# Changing a nanobody against a PID domain-containing protein

The target was a PID domain-containing protein from Rhabditida.

Target sequence, possibly a single domain: MWLIYLQYVGSMEIPRPGTRIEIVAAMRRVRYEFKARGIKKRPVDITVSVDGVKVVLQRKKQKQKGLSWDESKLLVMFHPIYRIFYVSHDSQDLQIFSYIARDGASNTFKCNVFKCSKKVR

Starting nanobody, numbered sequentially along the chain: EVQLVESGGGLVQPGGSLTLSCAASGFTVSSYNMAWYRQAPGKKRELVAAINSDGDKLYMDSVKGRFTISRDNAKNSVYLQMNSLRAEDTAVYYCARFSVGLDGRPSWGQGTLVTVSS

All structures and shifts in binding described here were predicted by computation, and none was checked by experiment.

## Trial 1: Ala50 to Met, Asp56 to Pro

The binder's CDR2 received methionine in place of Ala50 and proline in place of Asp56. Ala50 had rested on target Phe78, while Asp56 had touched target Pro80, hydrogen-bonded to Tyr82 and formed a salt bridge with Arg83. The variant came out behind the starting nanobody in the prediction. It had no reliable pose, perhaps owing to crowding or the missing charge.

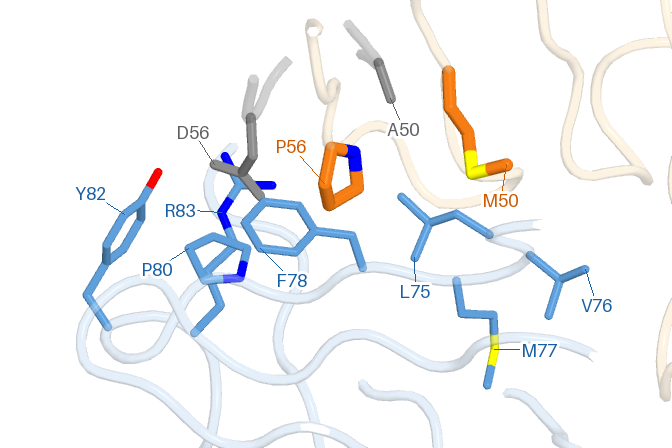
Binder Met50 and Pro56 near target Phe78, Tyr82 and Arg83, with old side chains gray, new ones orange and target residues blue. Here and below, any dashes link polar atoms that lie close in one sampled model; the text counts only contacts that most of the models share.

## Trial 2: Ala50 to Val, Asp54 to Leu

Valine in place of Ala50, beside target Phe78, came with leucine in place of CDR2's Asp54, which had touched target Arg83 and Asp103 and hydrogen-bonded to the Gly104 backbone. A predicted loss left the starting nanobody as the working design. The variant's placement was uncertain; leucine may have suited those polar surroundings poorly.

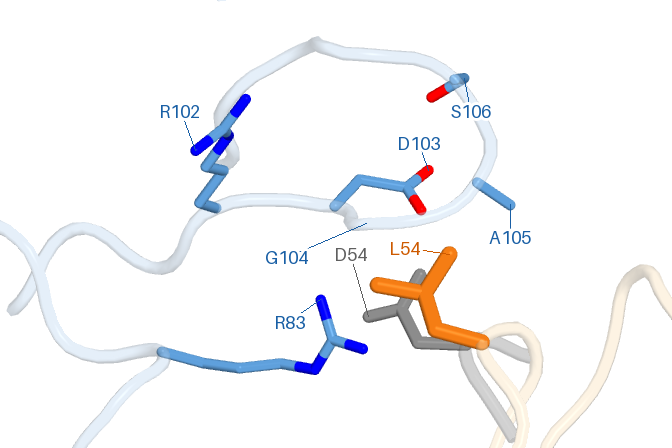
Binder Leu54, overlaid on the earlier pose, near target Arg83, Asp103 and Gly104.

## Trial 3: Lys57 to Leu, Leu102 to Tyr

This trial put leucine in place of Lys57 in CDR2 and tyrosine in place of Leu102 in CDR3. Lys57 had only grazed target Phe78, and Leu102 had brushed target Arg37, Ile39 and Arg42. The pair came out ahead in the prediction and entered the working design.

Tyr102 lay against target Tyr8, Arg42, Leu57 and Val76, while the binder's own Leu57 stayed peripheral and its Asp103 lost a backbone hydrogen bond to target Arg42. The broad aromatic ring probably helped, although neither change was tested alone.

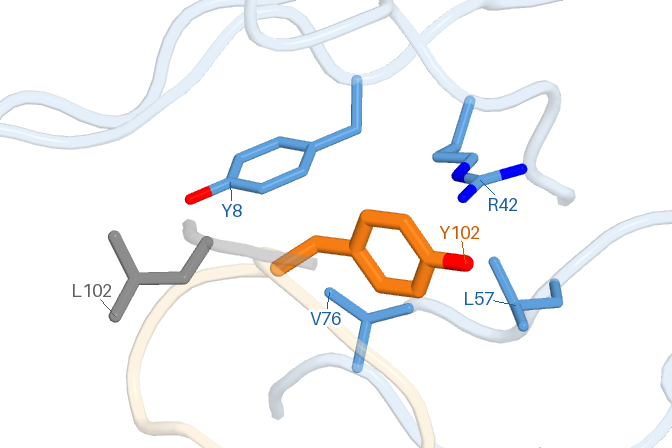
Tyrosine in place of Leu102 among target Tyr8, Arg42, Leu57 and Val76, with the old binder overlaid on the new pose.

## Trial 4: Asp56 to Ile, Tyr102 to Asn

Isoleucine in place of Asp56 and asparagine in place of Tyr102 altered the partner of target Arg83 and the ring beside target Tyr8. The predicted loss was large. No dependable pose emerged, possibly because a salt bridge and aromatic packing were removed together.

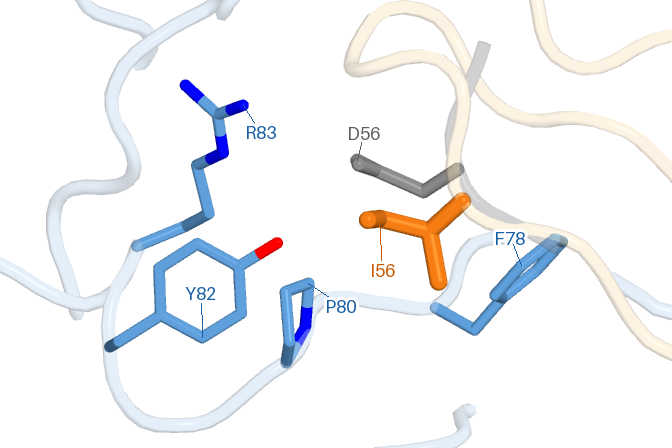
Binder Ile56 near target Pro80, Tyr82 and Arg83.

## Trial 5: Asn33 to Gly, Ala50 to Ile, Val100 to Gln

The variant carried glycine in place of Asn33 in CDR1, isoleucine in place of Ala50 and glutamine in place of Val100 in CDR3. Asn33 had hydrogen-bonded to the target's Val76 backbone, Ala50 had met Phe78, and Val100 had skimmed Val76, Met77 and Lys110. It came out far behind in the prediction. The complex was unresolved, but isoleucine may have crowded target Phe78.

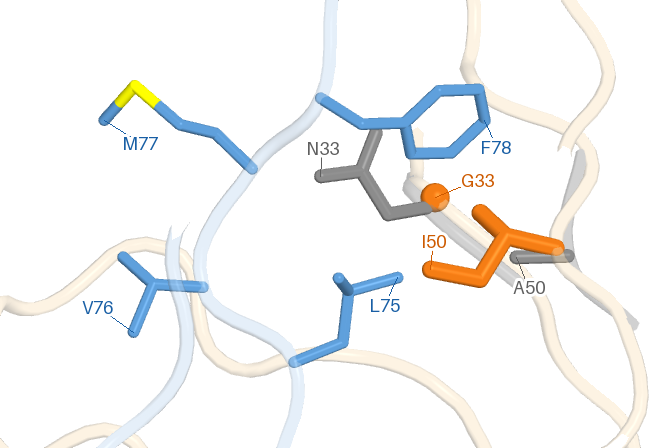
Binder Gly33 and Ile50, overlaid on the earlier pose, beside target Leu75 through Phe78.

## Trial 6: Asn33 to Gly, Asp54 to Ile, Phe98 to Gln

Glycine in place of Asn33 accompanied isoleucine in place of Asp54 and glutamine in place of Phe98. Asn33 and Asp54 had bonded to the target backbone at Val76 and Gly104, while CDR3's Phe98 had covered target Leu74 and Leu75. A large predicted loss followed. Without a trustworthy pose, the missing hydrogen bonds were only a possible cause.

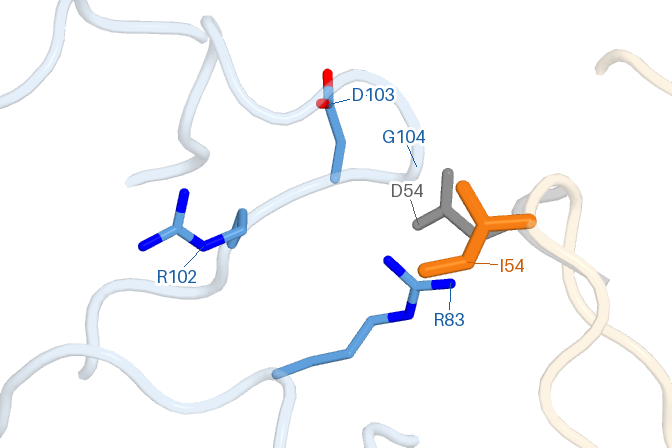
Binder Ile54, overlaid on the earlier pose, near target Arg83 and Gly104.

## Trial 7: Asn52 to Gln, Leu57 to Trp

CDR2 took glutamine in place of Asn52 and tryptophan in place of Leu57. Asn52 had pressed against target Phe78 and hydrogen-bonded to its backbone, whereas binder Leu57 had scarcely reached it. In the prediction, the pair fell far behind. Its geometry was uncertain, though glutamine's extra length might have misplaced the bonding amide.

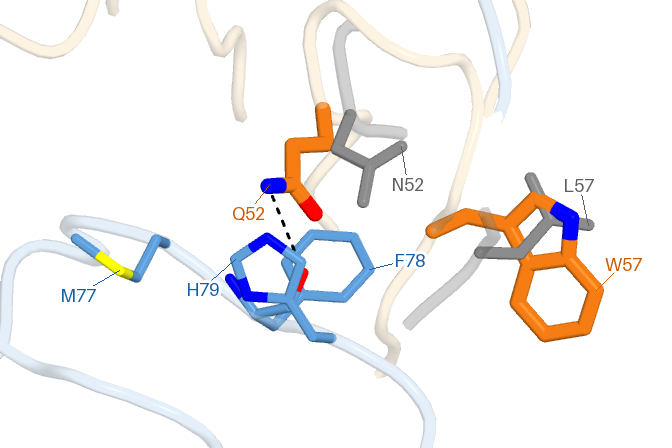
Binder Gln52 and Trp57 near target Met77, Phe78 and His79.

## Trial 8: Leu58 to Trp, Tyr102 to Arg

Tryptophan in place of Leu58 changed a CDR2 contact with target Lys54, Leu75 and Phe78, and arginine in place of Tyr102 changed the residue against target Tyr8 and Arg42. The result was a predicted loss, with no settled pose. Tryptophan may have been too bulky, or target Arg42 may have repelled the arginine.

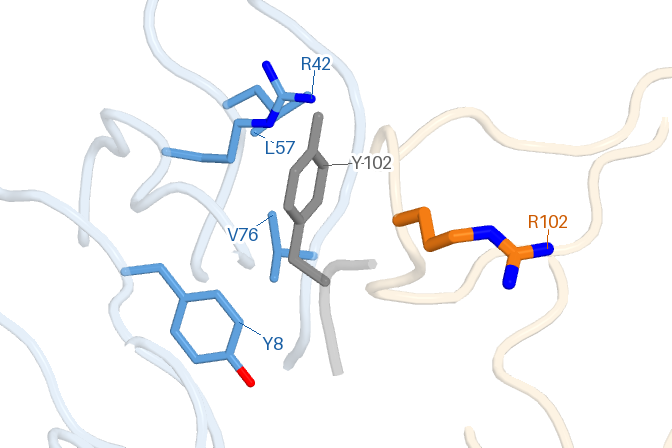
Binder Arg102, overlaid on the earlier pose, near target Tyr8 and Arg42.

## Trial 9: Ala50 to Tyr, Ile51 to Thr, Tyr102 to His

The changes were tyrosine in place of Ala50, threonine in place of Ile51 and histidine in place of Tyr102. Ala50 and, faintly, Ile51 had touched target Phe78; Tyr102 had occupied the patch around target Tyr8. This combination came out far behind in the prediction. It could not be placed reliably, and a ring at position 50 may simply not have fitted.

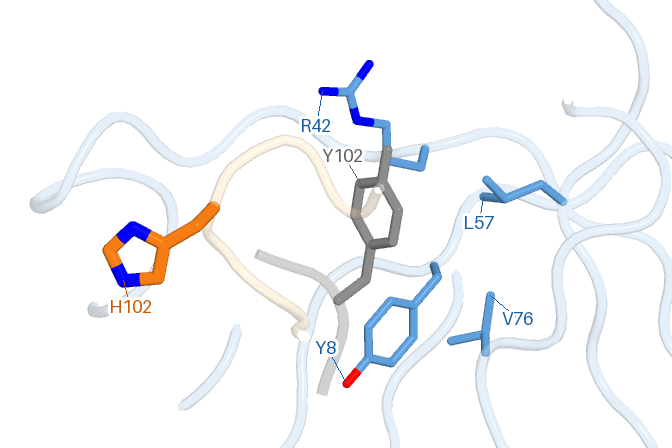
Binder His102, overlaid on the earlier pose, near target Tyr8 and Arg42.

## Trial 10: Ala50 to Tyr, Asn52 to Met

Tyrosine in place of Ala50 and methionine in place of Asn52 both altered residues lying against target Phe78. They brought a large predicted loss and no credible pose. Added bulk and removal of the hydrogen-bonding amide were both plausible causes.

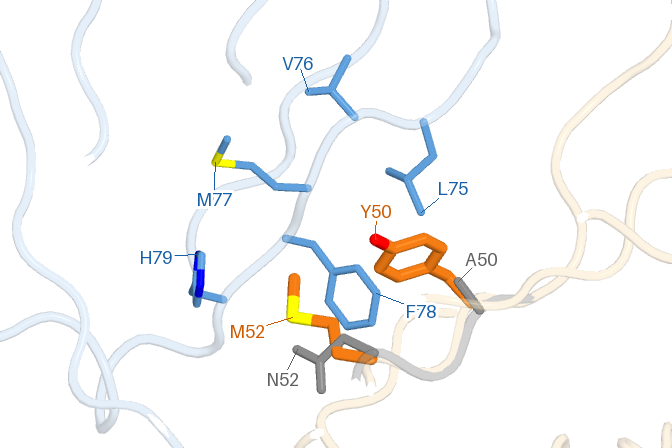
Binder Tyr50 and Met52, overlaid on the earlier pose, beside target Leu75 through His79.

## Trial 11: Phe98 to Thr, Tyr102 to Phe

CDR3 received threonine in place of Phe98 and phenylalanine in place of Tyr102. The old rings had covered target Leu74 and Leu75 and the Tyr8 patch, respectively. The prediction was about level, and the working design stood.

Thr98 still touched target Leu75, while Phe102 met target Phe34 and Ile39 and bonded through its backbone to Arg42. Apparently neither the ring at 98 nor the hydroxyl at 102 was essential in this combination.

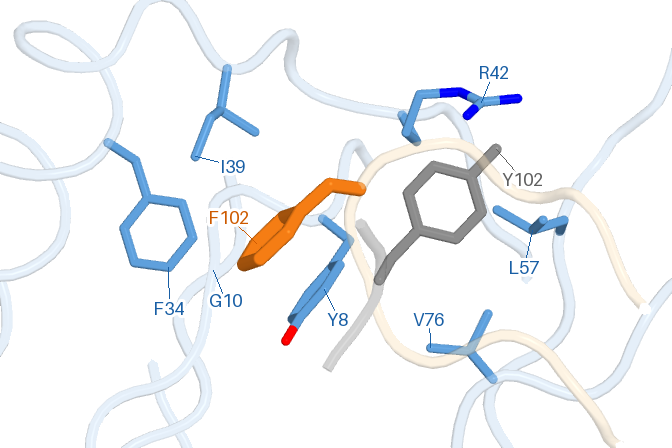
Binder Phe102 among target Tyr8, Phe34, Ile39 and Arg42.

## Trial 12: Asp56 to Gln, Pro106 to Met

Glutamine in place of Asp56, the partner of target Tyr82 and Arg83, was paired with methionine in place of Pro106, which had rested on target Leu74 from CDR3. The prediction put this variant far behind. Its contacts were uncertain, but a neutral amide cannot form a salt bridge, which may have mattered.

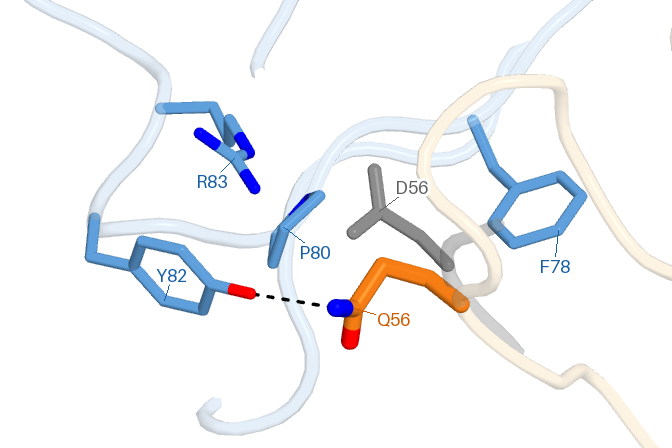
Binder Gln56 near target Tyr82 and Arg83.

## Trial 13: Asp56 to Trp, Tyr102 to Gln

Tryptophan in place of Asp56 and glutamine in place of Tyr102 changed the residues facing target Arg83 and Tyr8. A large predicted loss resulted, without a well-defined complex. As in trial 4, removing both charge and packing was a likely explanation.

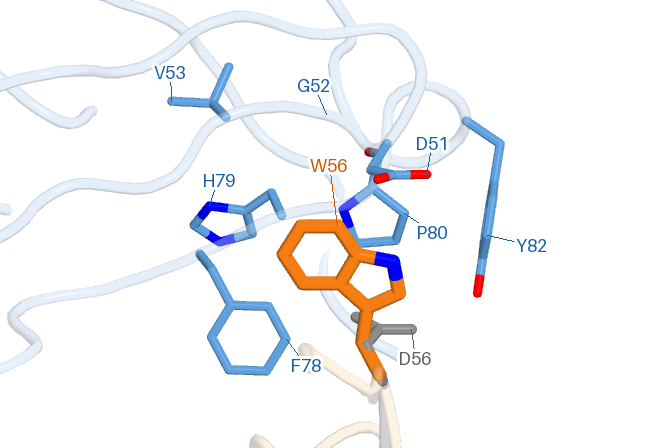
Binder Trp56, overlaid on the earlier pose, near target Asp51, Phe78, Pro80 and Tyr82.

## Trial 14: Asn33 to Leu, Phe98 to Ser

This trial put leucine in place of Asn33, which had bonded to the target's Val76 backbone, and serine in place of Phe98, which had covered target Leu74 and Leu75. It gave a predicted gain, and both changes were carried forward.

Leu33 nestled against target Leu75, Met77 and Phe78, and Ser98 hydrogen-bonded to the Leu75 backbone. Binder Asp56 added contact with target Phe78 and Tyr102 a backbone bond to target Arg42, while Tyr37 lost its bond to the target's Lys73 backbone. Positions 33 and 98 had traded polar and nonpolar roles, perhaps better matching this hydrophobic stretch and its accessible backbone.

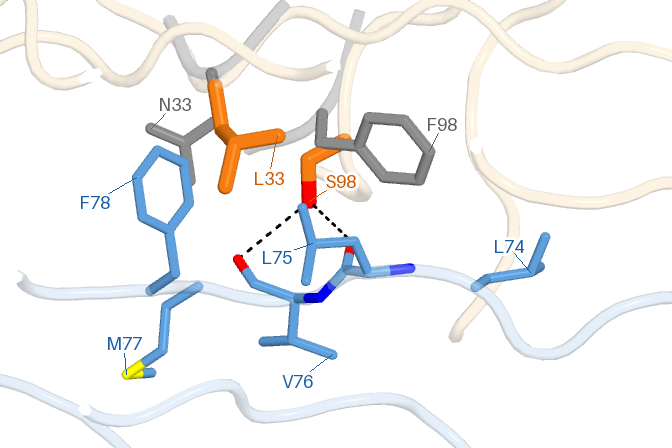
Binder Leu33 and Ser98 beside target Leu74 through Phe78.

## Trial 15: Val100 to Ile, Gly104 to Thr

CDR3 took isoleucine in place of Val100, by now without a steady contact, and threonine in place of Gly104, which had grazed target Arg42, Leu57 and Leu74. The variant came out ahead in the prediction and became the working design.

Ile100 met target Tyr8 and Val76, and Thr104 met target Arg42 and Leu57. Binder Leu33 and Ser98 also reached Val76. The larger, branched side chains probably filled unused space, though their contributions could not be separated.

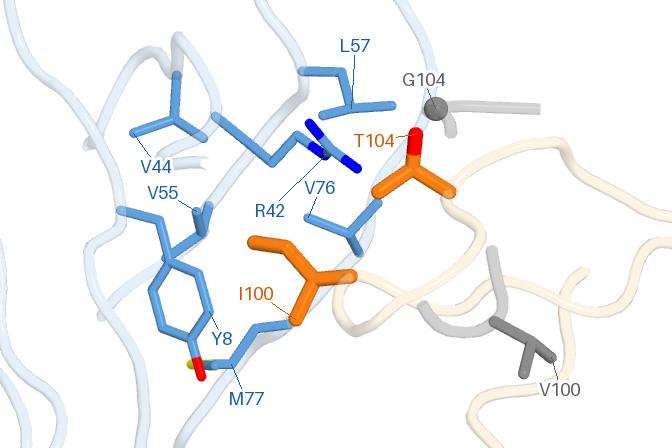
Binder Ile100 and Thr104 near target Tyr8, Arg42, Leu57 and Val76, with the old binder overlaid on the new pose.

## Trial 16: Ser99 to Glu, Asp103 to Gln, Pro106 to Thr

The CDR3 changes were glutamate in place of Ser99, glutamine in place of Asp103 and threonine in place of Pro106. Ser99 had brushed target Val76, binder Asp103 had lacked a stable contact, and Pro106 had rested on target Leu74. A predicted gain brought all three into the working design.

The new residues hardly touched the target, so their own contacts did not explain the result. Elsewhere, binder Tyr102 gained packing against target Phe34 and Arg37 but lost its backbone bond to Arg42. Binder Thr104 gained a hydrogen bond to Arg42, and Ser98 stopped packing against target Val76. The loop may have settled differently.

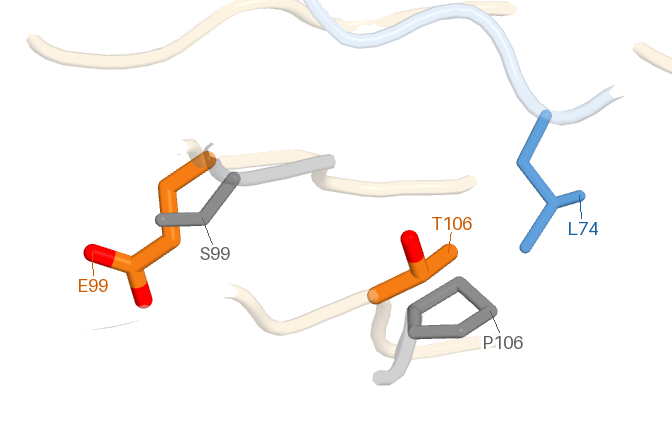
Binder Glu99 and Thr106 with target Leu74.

## Trial 17: Asp56 to Tyr, Thr104 to Ile

Tyrosine in place of Asp56 came with isoleucine in place of Thr104. The old residues had supplied the salt bridge to target Arg83 and a hydrogen bond to target Arg42. The pair came out far behind in the prediction and was dropped.

Tyr56 hydrogen-bonded to target Tyr82 and Arg83, Ile104 lay against target Tyr8, Leu57 and Val76, and binder Asp54 took up a salt bridge with Arg83. These contacts looked reasonable and did not clearly explain the loss, though they may have been poor substitutes for the original polar interactions.

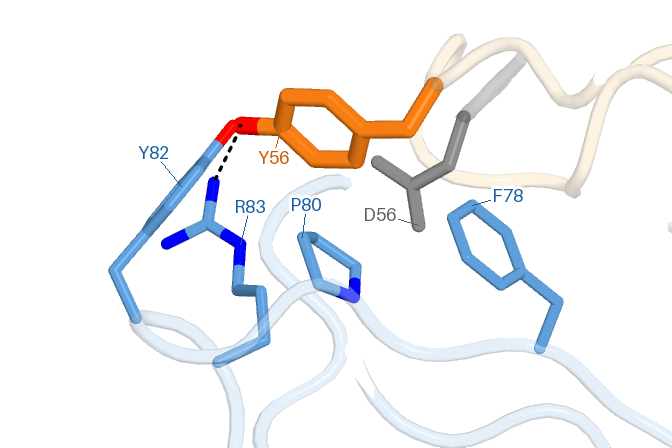
Binder Tyr56 near target Pro80, Tyr82 and Arg83.

## The final design

The best design emerged from trial 16, retaining the changes from trials 3, 14 and 15. It came out far ahead of the starting nanobody in the prediction, with a confidently modelled interface.

Final sequence: EVQLVESGGGLVQPGGSLTLSCAASGFTVSSYLMAWYRQAPGKKRELVAAINSDGDLLYMDSVKGRFTISRDNAKNSVYLQMNSLRAEDTAVYYCARSEIGYQTRTSWGQGTLVTVSS

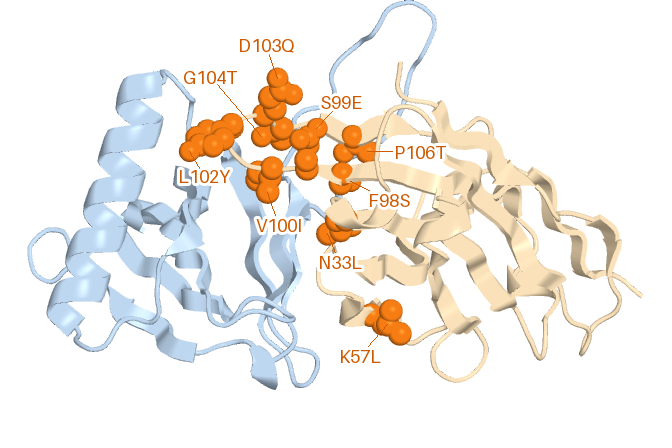
The final complex, with the target pale blue, the binder pale orange and side chains that differ from the start as orange spheres.

## What this target wants from a binder

The predictions favored a binder that covered target Leu74 through Phe78 with nonpolar side chains while hydrogen-bonding to that stretch's backbone. Binder Leu33, Leu58, a small Ala50 and framework Leu47 and Trp108 supplied packing, and Tyr37, Asn52 and Ser98 supplied the bonds.

They also favored aspartate at binder position 56, facing target Tyr82 and Arg83. Binder Asp54 bonded to the target backbone nearby, and framework Lys64, never varied, paired with target Asp51. In CDR3, the preferred combination was hydrophobic Ile100 against target Tyr8 and Val76, tyrosine or perhaps phenylalanine at 102 near target Phe34 and Ile39, and Thr104 offering a hydrogen bond to target Arg42.

The predictions argued against enlarging binder Ala50, replacing Asn52, Asp54 or Asp56, or putting asparagine, glutamine, histidine or arginine at 102. Every trial combined changes, so these preferences for individual positions remain inferences.